# Designing a minibinder against a PhoU domain-containing protein

The target is a PhoU domain-containing protein, or possibly one domain of it, from unclassified Candidatus Melainabacteria.

Target sequence: MTTRTPLRRDLADLKQKVYILGEKCIEISDLYNSLLESYSNKLEERLINITNEVKKESKELNDQCFLVLTLQQPLIRDLRFVIGSLQIVLSLEKSTEYYLSTISLLSGVHIIKAEIKDHLKKMASVVTELLKASLTLYLSFNLDSVKETTKLFSEINYLHDLLYKQILKEVACESGEKAQIEAQLLSTIRSLEKISDLIANITEQVYYIIVGKNQ

The site is largely helical, taking in target residues N62 to Q72, L79 to L90 and Y208, plus the loop from Q73 to I76. The binder has 93 residues and meets it with three helices.

Starting binder: RRRRLFDLDDFDEDDDDDRRFLRHARSFFKKLGWKELSFLENWLEKLLFDADEDDDDDDDDDDDSDDARERRRRRRLLRFFRALLRQYRRRRR

Predicted structure:
């Protein structure tokens, strides 16, 4: 069809900004992993500040997507790209809300059983790996990477189920403050699972954009 | 010609540019499946909800009238686009 240079530039700019938003989400996930290792009010404040940046940039990207949709008349493939990228932006933003919702619970992690703490750190680390792999998939549009994201997602689910059982066992055998902190870890692993689901949606949106399945 | 800002207060069905926008929106929706249209409608509802909250705050604060005008313009454009989408979805059902 016709070459649409202003649309091409808008789509390229959109893609780059979505990737940059994703890099900020990676930084949030790295901070979360550091807080799990050793809690710090300073790192918590930094994570909160970056979350606020993500919210602001997500709002700007929503406005940009809206302008492209209404002003540029994207063709069906470019239309899927805008819609898919918008869904990725919303998934990234929502994932940061899940990180933030459990951040205060990390101050008590130092008193839990070392085995549970180690598995929790591993689960959070694999979520970071999944996020990185999914953003690389978005940037490259190379479906060969789907095997890696599928493997990482499966590992996260395995660690979730393992931790769920370990935590319930410890809660059943304990009382007082330690039992309360361990019960709060159920919320933490649930949030990490929700984050991994949101990140898996990024892979689904990339597939949608590339393959072009319409209903 | 390169970029147009829609102004819903001045929408005129007799204006060639406004008629082209209306045809563009309908052609755009025609290319989407039901899932994409549903996603877009929910997305626009969220944007309008957030914009309505910002507008209530801005009505009490006149610190930057240019920003306030732009936010009001964007909100009106969002309402117009949502209305077109809802009308299209009702008819396509």
């Amino acid at each position: 069809m016709t070459t649409r240079t202003p649309l091409r530039r808008d789509l390229a700019d959109l893609k780059q900004k979505v990737y940059i938003l994703g890099e900020k989400c990676i930084e949030i996930s790295d901070l979360y992993n550091s807080l799990l290792e050793s809690y710090s009010n300073k790192l918590e404040e930094r994570l909160i500040n970056i979350t606020n940046e993500v919210k602001k940039e997500s709002k700007e990207l929503n406005d940009q997507c809206f302008l492209v949709l209404t002003l540029q008349q994207p063709l069906i493939r470019d239309l899927r790209f805008v819609i898919g990228s918008l869904q990725i932006v919303l998934s990234l933003e929502k994932s940061t809300e899940y990180y933030l919702s459990t951040i205060s619970l990390l101050s008590g992690v130092h008193i839990i059983k070392a085995e549970i703490k180690d598995h929790l750190k591993k689960m959070a680390s694999v979520v970071t790996e999944l996020l990185k792999a999914s953003l690389t998939l978005y940037l490259s549009f190379n479906l060969d990477s789907v095997k890696e994201t599928t493997k990482l997602f499966s590992e996260i689910n395995y660690l979730h189920d393992l931790l769920y059982k370990q935590i319930l066992k410890e809660v059943a055998c304990e009382s007082g403050e330690k039992a309360q902190i361990e019960a709060q870890l159920l919320s933490t692993i649930r949030s990490l699972e929700k984050i991994s689901d949101l990140i898996a949606n990024i892979t689904e949106q990339v597939y949608y954009i590339i393959v072009g399945k319409n209903q | 010609r390169r970029r147009r800002l829609f102004d819903l207060d001045d929408f005129d069905e007799d204006d060639d540019d406004d008629r082209r926008f209306l045809r563009h929106a309908r052609s755009f929706f025609k290319k989407l499946g039901w899932k994409e249209l549903s996603f877009l409608e929910n997305w626009l509802e969220k944007l309008l909800f957030d914009a309505d909250e910002d507008d209530d705050d801005d009505d009490d604060d006149d610190d930057d009238s240019d920003d306030a005008r732009e936010r009001r313009r964007r909100r009106r454009l969002l309402r117009f686009f949502r209305a077109l989408l809802r009308q299209y979805r009702r008819r396509r059902r």

Nothing here is measured in a lab: every structure is predicted, and each effect is judged from the computed interface. All mutations are in the binder, and each candidate is compared with the baseline, the best design so far.

## 1. What does K31T+L32K+L40F do?

It underperforms in silico, with no reliable placement on the target. In the baseline, binder K31 only grazes the target, but L32 rests on target L79 and I83, and L40 on I83. A charge or a bulky ring may disrupt this hydrophobic patch, though the effects cannot be separated.

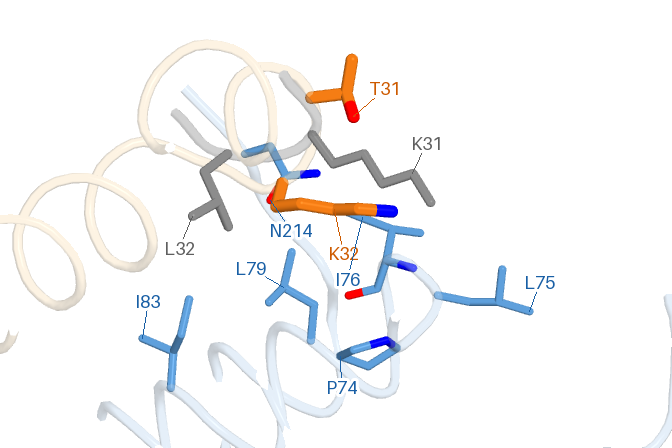
L32K and K31T are overlaid on the earlier pose near target L75, I76, L79 and I83, with old side chains gray, new ones orange and target residues blue. These views use one predicted model apiece and draw its polar contacts as dashes; some don't hold up in repeat predictions, and the text doesn't count them.

## 2. How does E36T fare?

Predicted affinity falls. Binder E36, in helix 2, lies against target Y208, whereas the threonine version finds no dependable pose. Glutamate's reach and carboxylate may both matter here.

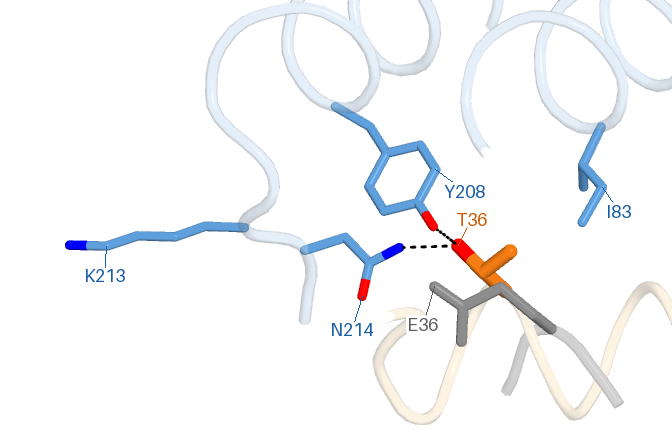
E36T is shown with target I83, Y208, K213 and N214.

## 3. What happens with K31Q+R74F?

The pair is predicted to stabilize the complex and becomes the baseline. The pose shifts, and binder Q31 in helix 1 now lies on target L75 and L79 and hydrogen-bonds to the I76 backbone. In helix 3, F74 trades arginine's salt bridge with target D63 for packing against D63, F66 and L67. Uncharged side chains may suit these mostly nonpolar surfaces, but either mutation could be responsible.

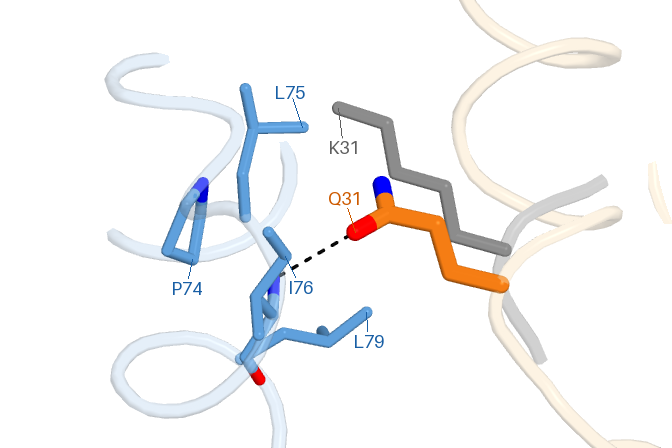
K31Q is shown beside target P74, L75, I76 and L79.

## 4. Does L78I change anything?

This candidate outperforms in silico and is carried forward. Both side chains touch target F66 from helix 3. Elsewhere, binder H24 gains a hydrogen bond to target Q73, while F28 loses contact with it. Isoleucine's branching may subtly adjust the fit, but the contacts offer no clear explanation.

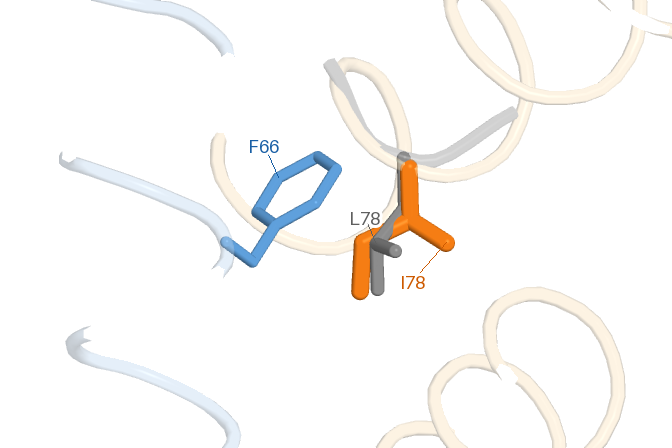
L78I is shown next to target F66.

## 5. What is the effect of W43F?

It is predicted to destabilize the complex. Binder W43, in helix 2, hydrogen-bonds to target N62 and covers N62, C65, F66, L69 and L86. Phenylalanine, smaller and lacking a ring NH, gives up the bond and the C65 and L69 contacts. Those losses plausibly matter in this baseline.

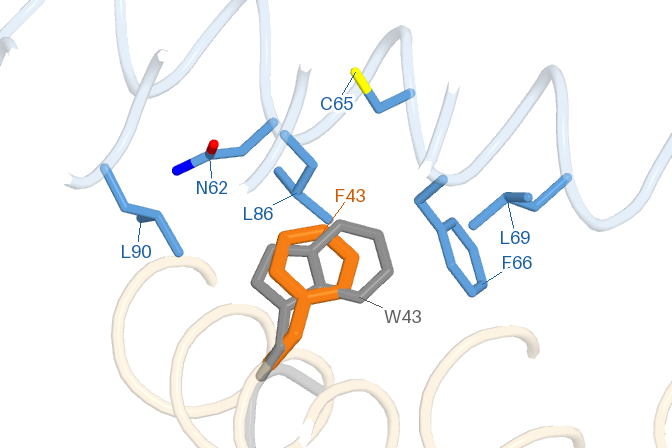
W43F is shown among target N62, C65, F66, L69, L86 and L90.

## 6. How does R91E compare?

The charge reversal is predicted to be tolerated, and the baseline stays. Neither side chain at this helix 3 position makes lasting contact with the target, which probably explains the indifference.

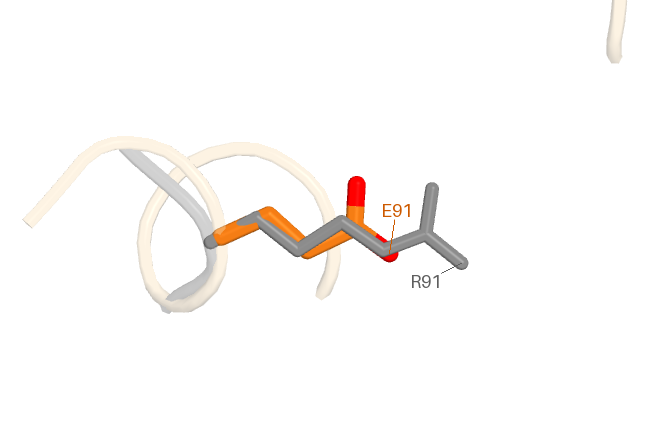
R91E is shown, with no target residue near enough to draw.

## 7. What comes of A51H+L77M+Q87E?

Predicted affinity rises, and all three mutations are kept. Binder H51 in helix 2 hydrogen-bonds to target D63, which alanine cannot reach, although the salt bridge from binder D54 to target K59 disappears. M77 sits on target F66 as leucine did, and binder position 87 stays clear of the interface. The new bond is a plausible contributor, but it is not tested alone.

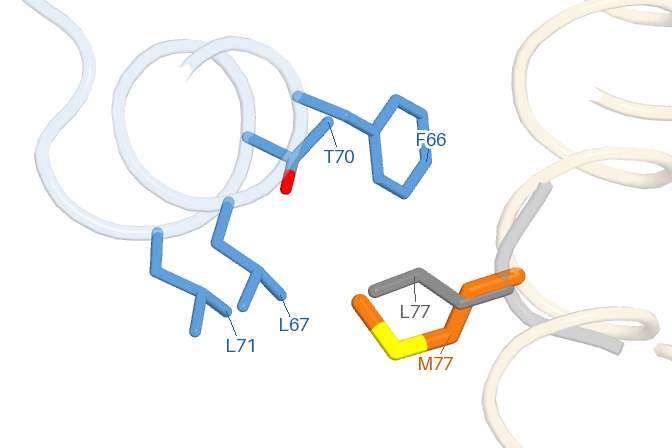
L77M is shown with target F66, L67, T70 and L71.

## 8. What does F6R do?

Predicted affinity is essentially unchanged, so the mutation is not kept. This binder loop position has no persistent target contact as either phenylalanine or arginine.

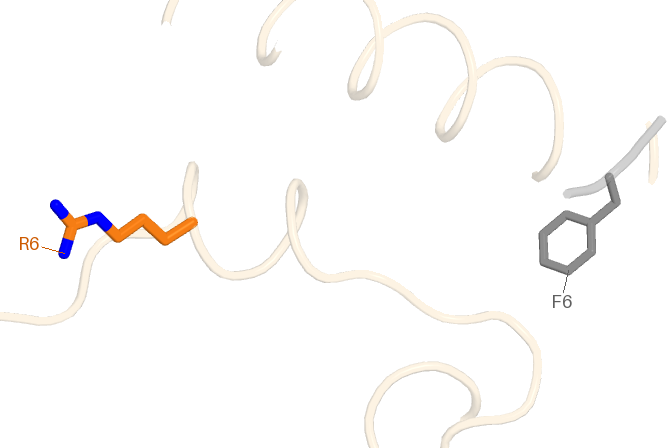
F6R is shown with the old binder overlaid on the new pose and no target residue close enough to draw.

## 9. How does F28Y+E36W+I78L fare?

This candidate is expected to be a much weaker binder, and it has no trustworthy pose. F28Y adds a hydroxyl to a ring that lay on target L69 and L79. E36W replaces a glutamate that hydrogen-bonds to target Y208 in this baseline, and I78L undoes the gain of candidate 4. Any of them could contribute.

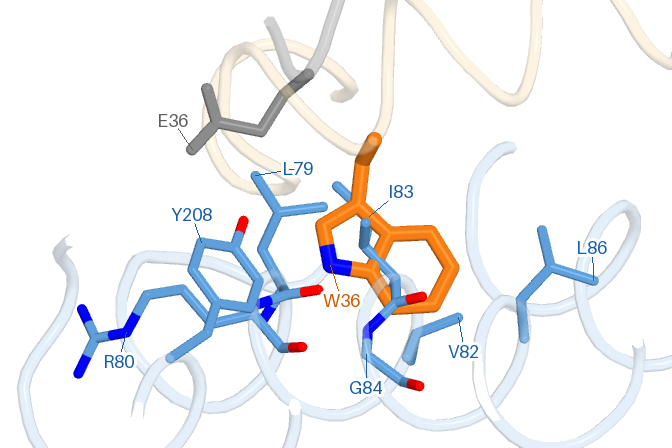
E36W is overlaid on the earlier pose near target L79, I83, L86 and Y208.

## 10. Does F21Y change anything?

It performs about the same in silico, leaving the baseline in place. Binder F21 in helix 1 only brushes target T70, while tyrosine hydrogen-bonds to that residue's backbone. The bond may do little more than replace one with water.

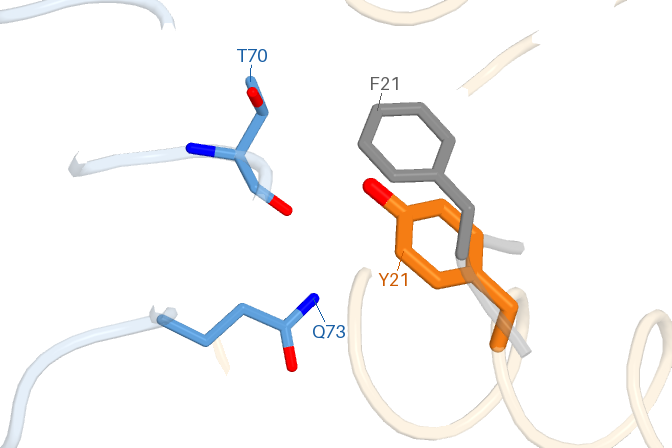
F21Y is shown beside target T70 and Q73.

## 11. What happens with E36M?

Predicted affinity falls sharply, and no convincing pose remains. Methionine has roughly glutamate's length but cannot reproduce its charge or its hydrogen bond to target Y208. Taken with E36T, this suggests that the carboxylate matters and length alone is insufficient.

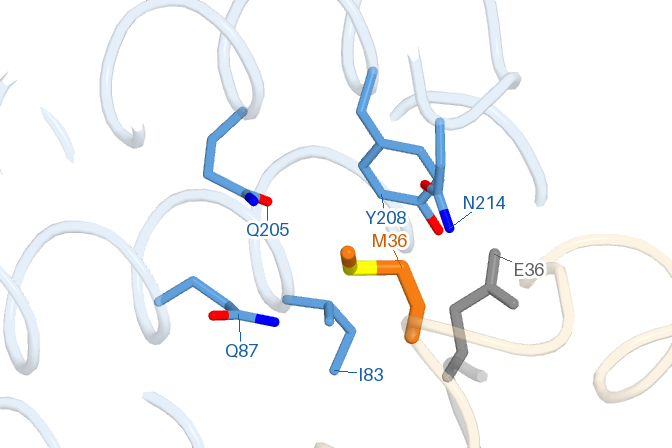
E36M is shown with target I83, Q87, Q205, Y208 and N214.

## 12. What is the effect of F39R+L44A?

The pair is predicted to be severely damaging, leaving the binder's position uncertain. In the baseline, binder F39 spans target I83, L86, Q87 and L90, and L44 presses on target F66. Adding charge at one spot and removing bulk at the other probably undermines helix 2's hydrophobic face, though their shares are unknown.

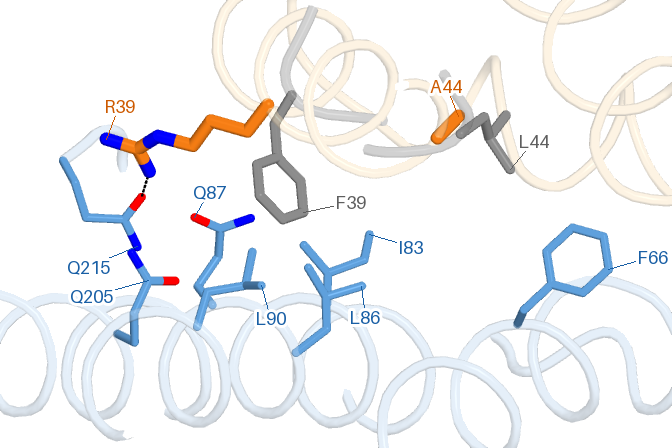
F39R and L44A are shown near target F66, I83, L86, Q87 and L90.

## 13. How does H24Y compare?

It is predicted to be tolerated, without displacing the baseline. Binder H24 in helix 1 touches and hydrogen-bonds to target Q73. Tyrosine still touches Q73, reaches target L75 and bonds to the P74 backbone instead, apparently an even trade.

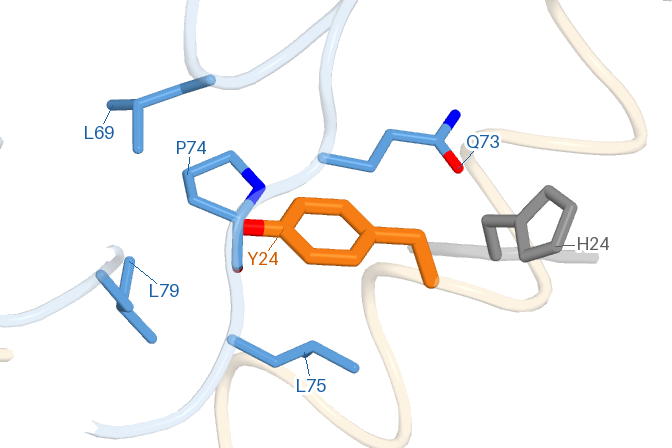
H24Y is shown with target L69, Q73, P74, L75 and L79.

## 14. What comes of F28Q?

The mutation is predicted to be advantageous and joins the baseline. Binder F28 in helix 1 offered only nonpolar contact with target L69 and L79. Glutamine hydrogen-bonds to the backbones of target L69 and P74 while nestling against Q73, L75 and L79. Its amide likely satisfies backbone groups that a phenyl ring cannot.

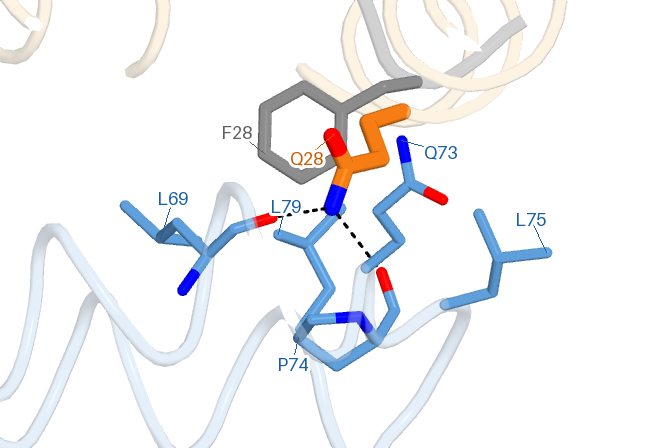
F28Q is shown among target L69, Q73, P74, L75 and L79.

## 15. What does F6R+K35D+W43F do?

Predicted affinity holds about level, and the baseline stays. Binder positions 6 and 35 make no lasting target contact before or after. F43 again loses the bond to target N62 and the C65 and L69 contacts, yet without the penalty seen in candidate 5. The improved baseline or the accompanying mutations may compensate.

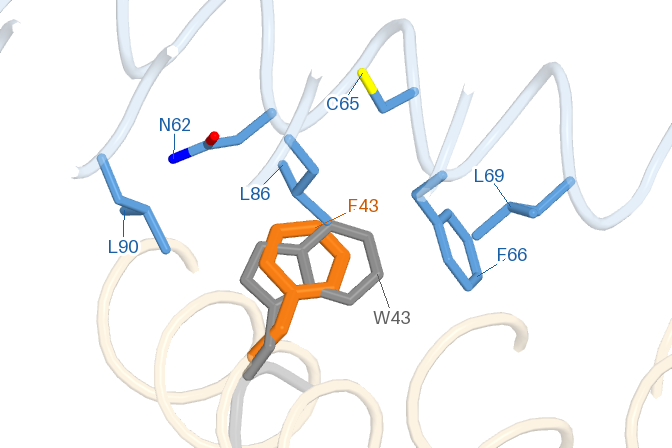
W43F is shown with target N62, C65, F66, L69, L86 and L90.

## 16. How does Q28M+F39I+W43Y fare?

It roughly matches the baseline in silico and is not adopted. Binder M28 loses glutamine's backbone bonds and rests on target L69 and L79, while I39 touches only target Q87. Y43 hydrogen-bonds to the backbones of target N62 and F66, and binder K46 gains a salt bridge with target E93. These gains may offset the losses.

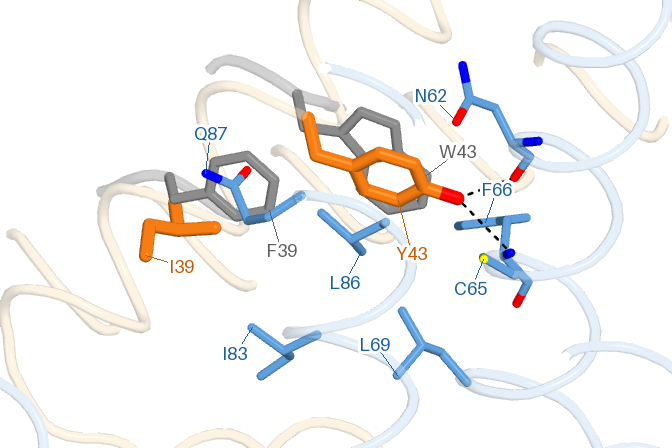
W43Y and F39I are shown near target N62, F66, L69, I83, L86 and Q87.

## What does this target want from a binder?

The best design is candidate 14, carrying F28Q+K31Q+A51H+R74F+L77M+L78I+Q87E. It has a confidently modelled interface and is expected to be a much stronger binder than the start.

Final binder: RRRRLFDLDDFDEDDDDDRRFLRHARSQFKQLGWKELSFLENWLEKLLFDHDEDDDDDDDDDDDSDDARERRRFRRMIRFFRALLREYRRRRR

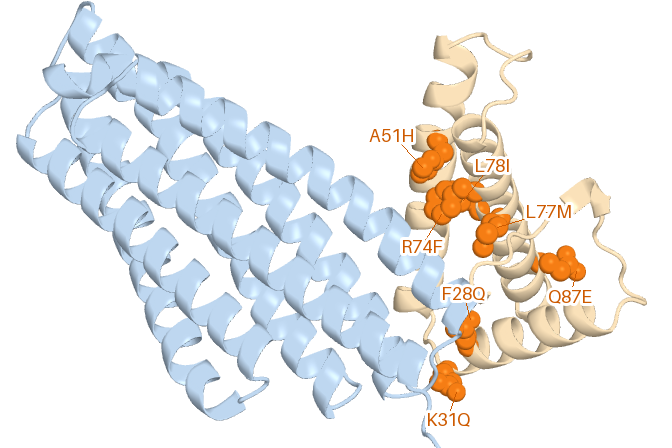
The final complex is shown with the target pale blue, the binder pale orange and side chains that differ from the start as orange spheres.

The predictions favor hydrophobic cover for target F66, supplied by binder L44, L47, F74, M77, I78 and F81, with isoleucine preferred over leucine at 78. Binder L32, F39 and L40 cover the patch around target I83. An aromatic residue at binder position 43 sits between these regions. Tryptophan is the safest choice there, though smaller rings are tolerated in some combinations.

Polar side chains are favored where they meet a specific partner: binder Q28 and Q31 along the backbone in and near the target loop, E36 beside target Y208, and H51 at target D63. Of these, only positions 28 and 36 are tested by single mutations. Binder positions 21 and 24 accept tyrosine without gain, and charge changes at 6 and 91 matter little.

The predictions argue most clearly against replacing E36, since every candidate that does so loses its pose. On evidence from combined mutations only, they also discourage a positive charge at binder position 32 or 39, added bulk at 40 and a small side chain at 44.